Engineer: The target is a phage protein with this sequence: MPEEKLIEPAEVVRDEHGYWYHPDIPDFDEDAEAWKAWLAVQGLTAVGWHMDSDLDSHPYWEDGEAHCLGWEPETPQAYNWFLLGIFDTDDGPYVQWATREVQL

The starting binder is this nanobody: EVQLVESGGGLVQPGGSLRLSCAASGFTFSDADMSWVRQAPGKGLEWIGTIDTGDDALYNPSLKSLVTISRDNSKNTLYLQMNSLRAEDTATYYCAAIIEYEEGYYYTTIVYWGQGTTVTVSS

Modelled complex:
Amino acid sequence: MPEEKLIEPAEVVRDEHGYWYHPDIPDFDEDAEAWKAWLAVQGLTAVGWHMDSDLDSHPYWEDGEAHCLGWEPETPQAYNWFLLGIFDTDDGPYVQWATREVQL
Amino acid sequence: EVQLVESGGGLVQPGGSLRLSCAASGFTFSDADMSWVRQAPGKGLEWIGTIDTGDDALYNPSLKSLVTISRDNSKNTLYLQMNSLRAEDTATYYCAAIIEYEEGYYYTTIVYWGQGTTVTVSS
């Protein structure tokens, strides 16, 4: 298939629960190997972390609410990072960033 | 320092075969997924396949019958076997290492690329 066009930063519009996913990222059907292969073709480095790294308390943990509203993860330092997504996981809300500048 | 060095490229006639090698250093080779990617002149990047740490390979469906990816962890080397080559297989072939790790609370996935080796299929 697969002359991949290179994705670019997209406008971030978080939903009613505070989540967002980059619209040009393919659906990998939970296949982690496909996602890693895609990163390679895109020339991307990815970094991510969970909300509990940034916040000490939140209704997500305190009240069992399934949202991350109020969490404003900051762009990582150095390089030109762009957001891949903010989404829920078994370990809580997670933010993921990418850049093409680390692989010099 | 992570280094990936592809070799084995060159001129081959249509219908021929080549085996490309990628010599890896500067990381624990057995812990990385490894990929082959190619770029034909004037074209975009085309994924060929990825072999995981358990030696299971996933291939681009359009190339699956023509290529075989293997790795030898004792030699830190990735291989690409190509058969029945055609002019459209003329490209620069790159290997890539996909390395995941945790630092503190951060989960990082980094992809390193080699310099490439050129295959020309011409009579």

Where do they meet?

Analyst: All structures and binding outcomes here are computed predictions, not measurements. Numbering is sequential along each chain, with no antibody scheme. The binder's CDR3 loop runs along a target strand, making backbone hydrogen bonds to its Ala46 and Gly48. On an adjoining target helix, Lys36 forms salt bridges with binder Asp33 and Glu100, while Ala37, Ala40 and Val41 meet the binder's framework.

Engineer: What comes of changing isoleucine 98 to glutamate and valine 111 to tryptophan in CDR3?

Analyst: Predicted binding is about the same, so the parent stays. Ile98 rests against target Lys36 and Ala40, whereas Glu98 only grazes the lysine. Trp111 trades valine's contacts with target Leu39 and Ala40 for Val47 and hydrogen bonds to target Ala46 and Tyr94. The binder sits differently, so tryptophan may not fit the original arrangement.

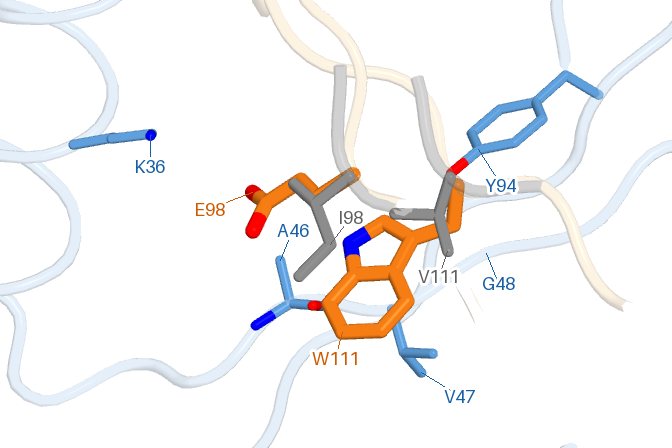
Isoleucine 98 to glutamate and valine 111 to tryptophan, with the parent overlaid on the new pose: old side chains gray, new ones orange, and target Lys36, Ala46, Val47 and Tyr94 blue. Dashes in these pictures mark polar contacts in a single prediction; the text goes by what most predictions agree on, which may be fewer bonds.

Engineer: And leucine 58 to tyrosine in CDR2, with tyrosine 106 to arginine in CDR3?

Analyst: This mutant is a better predicted binder and becomes the parent. Tyr58 reaches target Glu33, where leucine has no consistent partner. Arg106 keeps tyrosine's contacts with target Val47 and Trp49, plausibly through its long stem and flat charged tip. Either edit could be responsible.

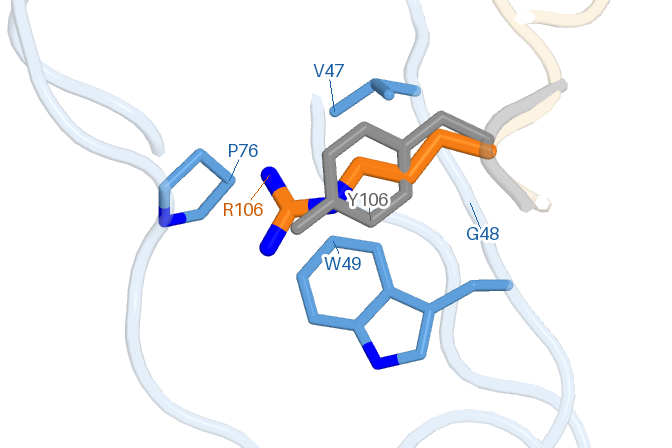
Tyrosine 106 to arginine, beside target Val47 and Trp49.

Engineer: What about tyrosine 107 to phenylalanine and valine 111 to tyrosine, both in CDR3?

Analyst: The modelled interface deteriorates sharply. Phe107 keeps the backbone bond to target Gly48 but loses the packing against target His50 and Tyr94. Tyr111 leaves target Leu39 and lies against Ala40, Gly43 and Leu44, hydrogen bonding to the Gly43 backbone. The missing hydroxyl, the added bulk or both may be at fault.

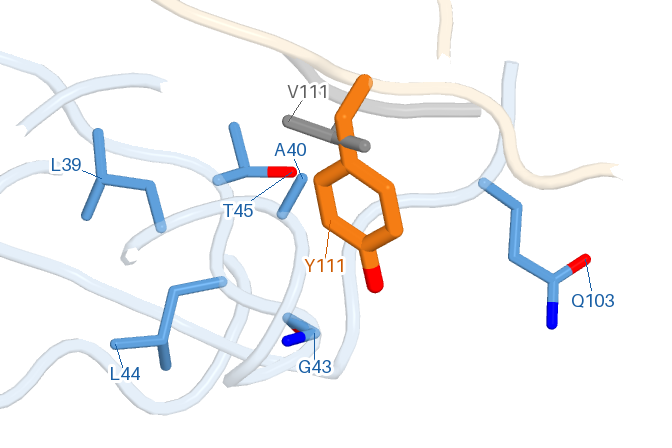
Valine 111 to tyrosine, among target Leu39, Ala40, Gly43 and Leu44.

Engineer: In the same loop, tyrosine 105 to alanine with threonine 109 to arginine?

Analyst: That pair is predicted to be very damaging. In the parent, Tyr105 only brushes the target, while Thr109 touches target Leu39 and bonds to the Ala46 backbone. Arginine might crowd that pairing, but the mutant cannot be placed reliably, so its contacts are unknown.

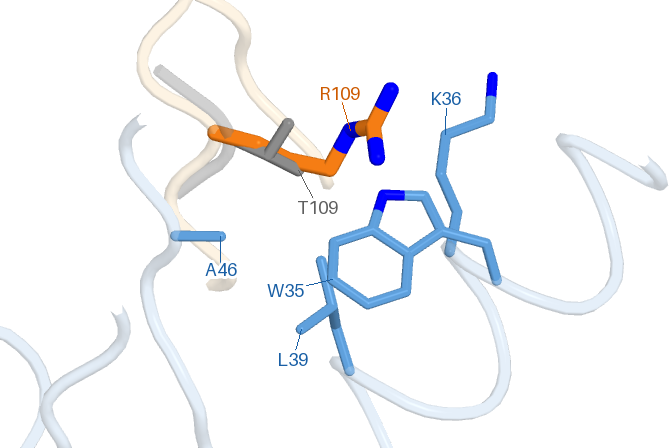
Threonine 109 to arginine, overlaid on the parent's pose near target Leu39 and Ala46.

Engineer: How does arginine 106 to proline fare?

Analyst: It is a far poorer predicted binder, with no dependable placement. Proline removes the long side chain lying on target Val47 and Trp49, and its ring restricts the backbone, probably distorting the neighboring strand pairing.

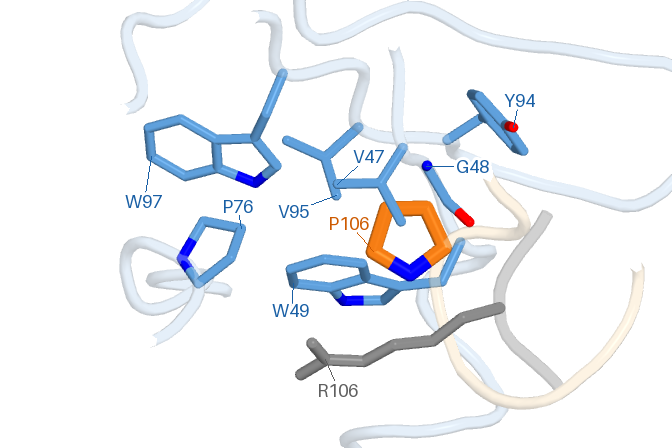
Arginine 106 to proline, overlaid on the parent's pose by target Val47, Gly48 and Trp49.

Engineer: Isoleucine 98 to leucine and glutamate 100 to aspartate, in CDR3?

Analyst: The modelled interaction gets weaker. Leu98 still touches target Lys36, and Asp100 keeps the salt bridge, but the shorter acid no longer lies against that lysine. Binder Trp113 also loses its hydrogen bond to the target Ala40 backbone. Reach may matter alongside charge, though the edits are not separated.

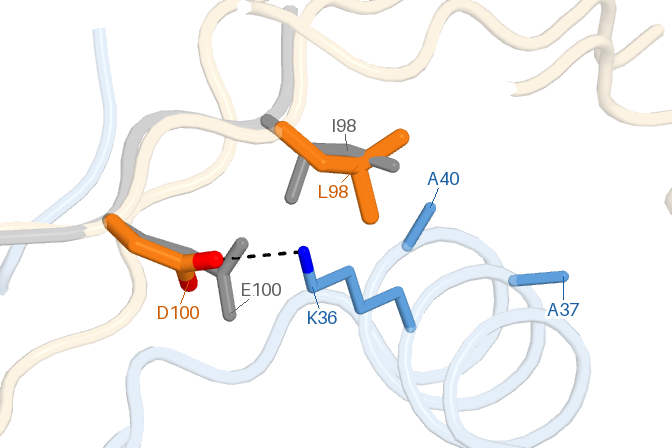
Isoleucine 98 to leucine and glutamate 100 to aspartate, near target Lys36 and Ala40.

Engineer: What does tyrosine 107 to threonine do?

Analyst: It is predicted to diminish binding. The backbone bond to target Gly48 survives, but contact with target His50 and Tyr94 goes, as does binder Trp113's bond to target Ala40. Threonine seems too small to cover the same surface as the ring.

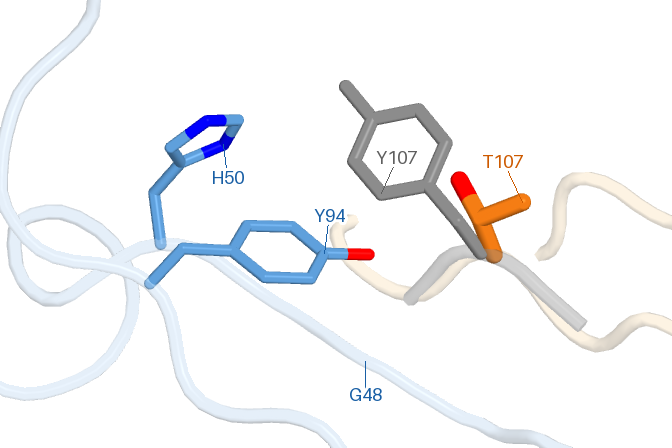
Tyrosine 107 to threonine, with target Gly48, His50 and Tyr94.

Engineer: And tyrosine 107 to proline?

Analyst: Predicted binding falls steeply, and no trustworthy arrangement emerges. Proline lacks both the aromatic ring and a backbone amide hydrogen, so it probably disrupts the pairing with target Gly48 as well as the packing.

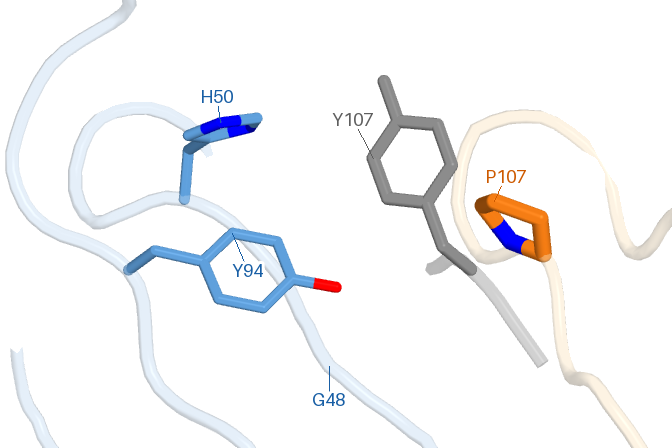
Tyrosine 107 to proline, overlaid on the parent's pose beside target Gly48, His50 and Tyr94.

Engineer: What of isoleucine 110 to tyrosine with valine 111 to histidine?

Analyst: This mutant is a much poorer predicted binder. In the parent's CDR3, Ile110 rests on target Thr45, and Val111 on target Leu39 and Ala40. Larger, more polar rings may fit badly there, but the mutant's position is too uncertain to tell.

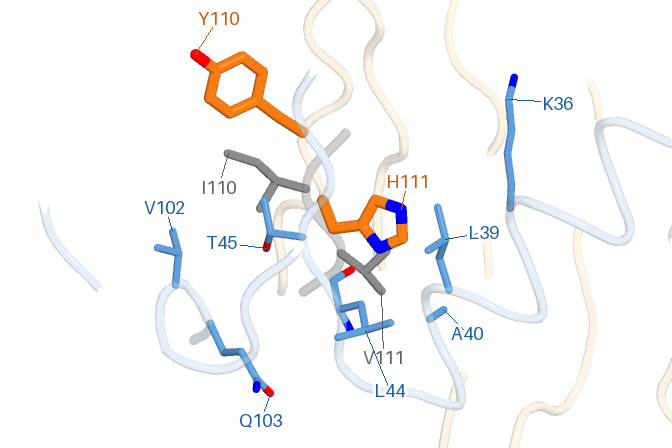
Isoleucine 110 to tyrosine and valine 111 to histidine, near target Leu39, Ala40 and Thr45.

Engineer: Threonine 50 to serine, in CDR2?

Analyst: The edit is predicted to be tolerated, without gain, so it is not kept. Thr50 has no lasting target contact, and serine only skims target Ala37. Elsewhere, binder Glu46 picks up target Met1 while binder Tyr107 loses target Tyr94.

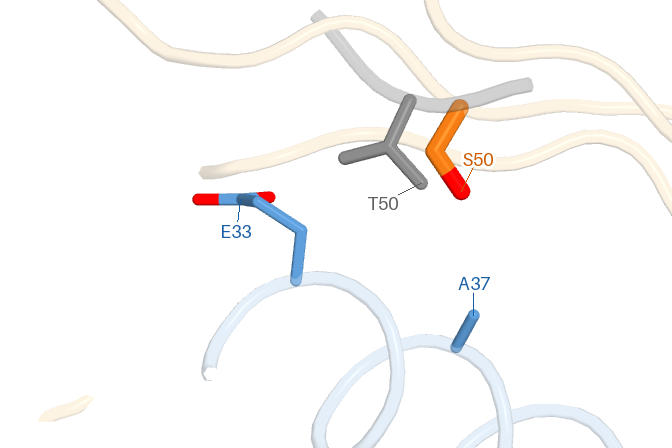
Threonine 50 to serine, near target Glu33 and Ala37.

Engineer: How about aspartate 33 to glutamate in CDR1, with isoleucine 110 to aspartate?

Analyst: Together they are predicted to diminish binding greatly, leaving no reliable complex. Binder Asp33 pairs with target Lys36 but lies near target Glu33, so a longer acid might increase repulsion. Asp110 puts a charge where isoleucine covers target Thr45. Either could explain the loss.

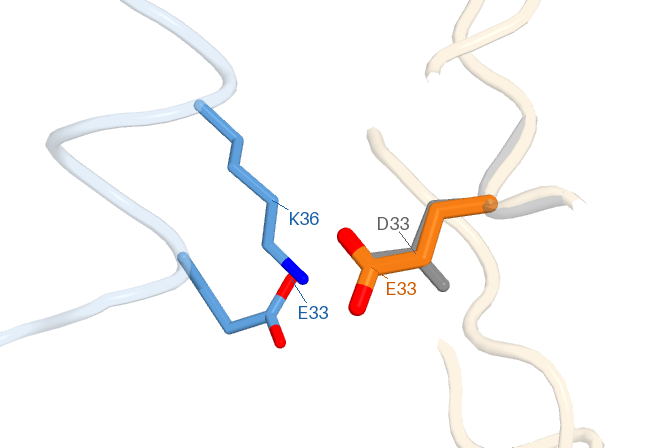
Aspartate 33 to glutamate, overlaid on the parent's pose by target Glu33 and Lys36.

Engineer: And tyrosine 58 to alanine?

Analyst: The modelled interaction is essentially unchanged, and the parent keeps Tyr58. Alanine gives up the contact with target Glu33 at little cost, which suggests that Arg106 supplies more of the earlier gain.

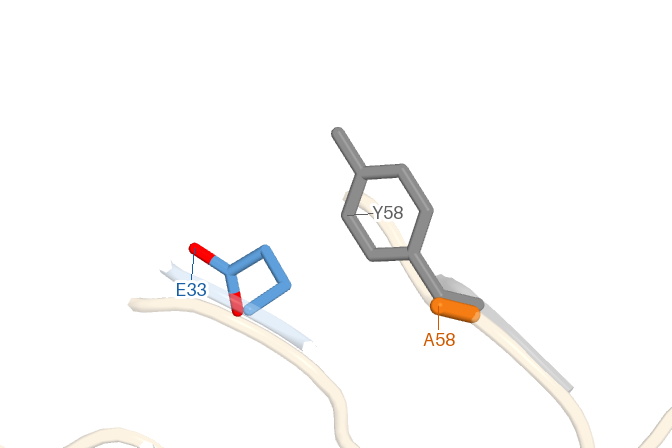
Tyrosine 58 to alanine, beside target Glu33.

Engineer: Glutamate 100 to aspartate with isoleucine 110 to proline?

Analyst: The pair is predicted to be severely damaging, and the mutant's contacts cannot be trusted. Aspartate shortens the reach toward target Lys36. Proline replaces the side chain on target Thr45 and may bend the backbone beside binder Thr109's bond to target Ala46.

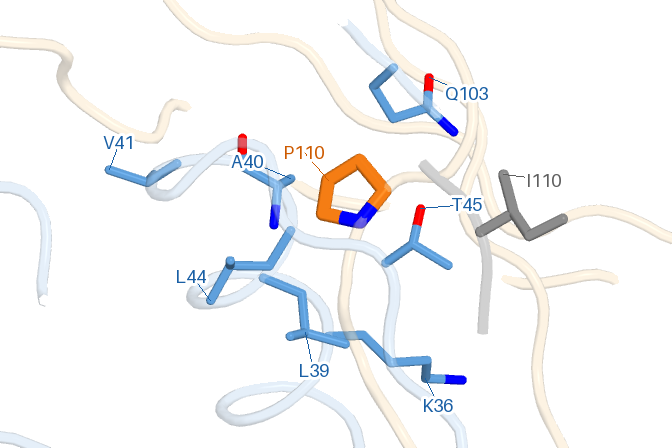
Isoleucine 110 to proline, overlaid on the parent's pose near target Leu44 and Thr45.

Engineer: What follows from aspartate 33 to asparagine and tyrosine 58 to leucine?

Analyst: The modelled interaction gets much weaker, with no clear binding position. Asparagine removes a charge that pairs with target Lys36, and leucine removes the ring against target Glu33. Since the starting design has Leu58 and alanine is tolerated there, the lost salt bridge is the likelier cause, though that edit is not isolated.

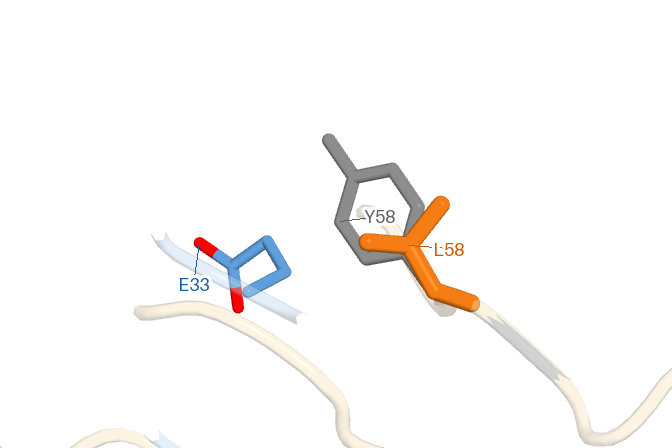
Tyrosine 58 to leucine, overlaid on the parent's pose beside target Glu33.

Engineer: Threonine 108 to isoleucine and valine 111 to glycine, in CDR3?

Analyst: The modelled interface improves, making this the parent. Ile108 settles on target Val47, a hydrophobic partner that threonine only grazes, while Gly111 largely withdraws from target Leu39 and Ala40. Framework Gln39 gains packing and a hydrogen bond at target Glu3, and binder Leu45 reaches target Glu4. Binder Asp52 no longer sits near the like-charged target Glu33, though binder Trp47 and Thr109 lose target Ala37 and Leu39, respectively. Added packing or room to resettle could each help.

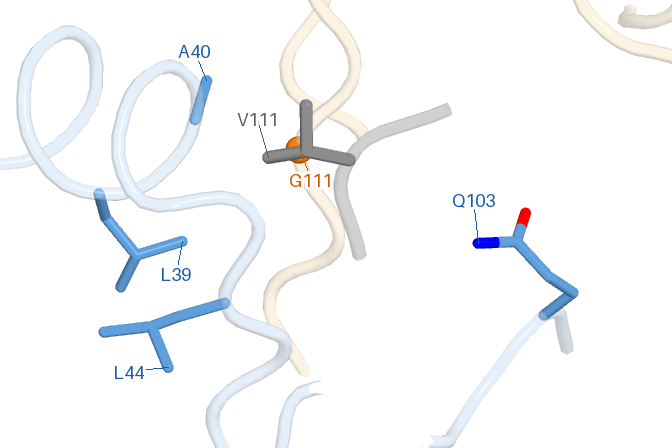
Valine 111 to glycine, near target Leu39, Ala40 and Leu44.

Engineer: And tyrosine 101 to tryptophan, in that loop?

Analyst: It is predicted to boost binding and is kept. Tyr101 just brushes target Leu104, and tryptophan has no persistent contact, so its own contacts do not explain the gain. The effect may be indirect, as binder Ile110 now lies against target Thr45 and binder Tyr112 against target Leu104.

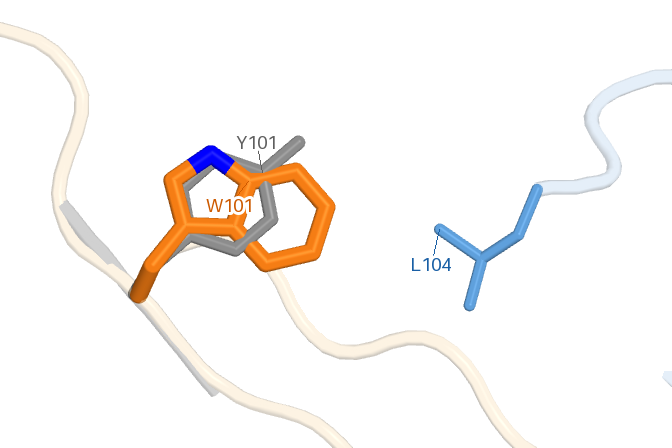
Tyrosine 101 to tryptophan, with target Leu104.

Engineer: Which design comes out best?

Analyst: The one carrying Tyr58, Trp101, Arg106, Ile108 and Gly111, a far better predicted binder than the start, with a confidently modelled interface: EVQLVESGGGLVQPGGSLRLSCAASGFTFSDADMSWVRQAPGKGLEWIGTIDTGDDAYYNPSLKSLVTISRDNSKNTLYLQMNSLRAEDTATYYCAAIIEWEEGYRYITIGYWGQGTTVTVSS

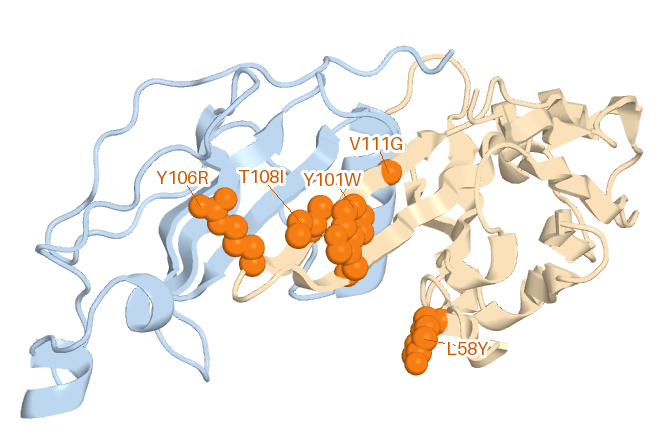
The whole final complex, with the target pale blue, the binder pale orange and side chains that differ from the start as orange spheres.

Engineer: So what does this target want from a binder?

Analyst: The predictions favor a CDR3 whose backbone at 107 and 109 pairs with target Gly48 and Ala46, with side chains covering that strand. That means arginine at 106 against target Val47 and Trp49, tyrosine at 107 against target His50 and Tyr94, and isoleucine at 110 against target Thr45. Hydrophobic Ile108 and tiny Gly111 are favored as a pair, and tryptophan at 101 helps for unclear reasons.

They also favor keeping binder Asp33 and Glu100 around target Lys36. Framework Gln39, Leu45, Trp47 and Trp113 extend the interface over the target's helix and N-terminus, while binder positions 50 and 58 tolerate smaller residues.

The predictions argue against proline along the paired stretch and a small residue at 107. With less certainty, because those edits come in pairs, they also discourage altering the two acids, placing charges at 109 or 110, and adding bulk at 111, where tryptophan is tolerated only in a different pose.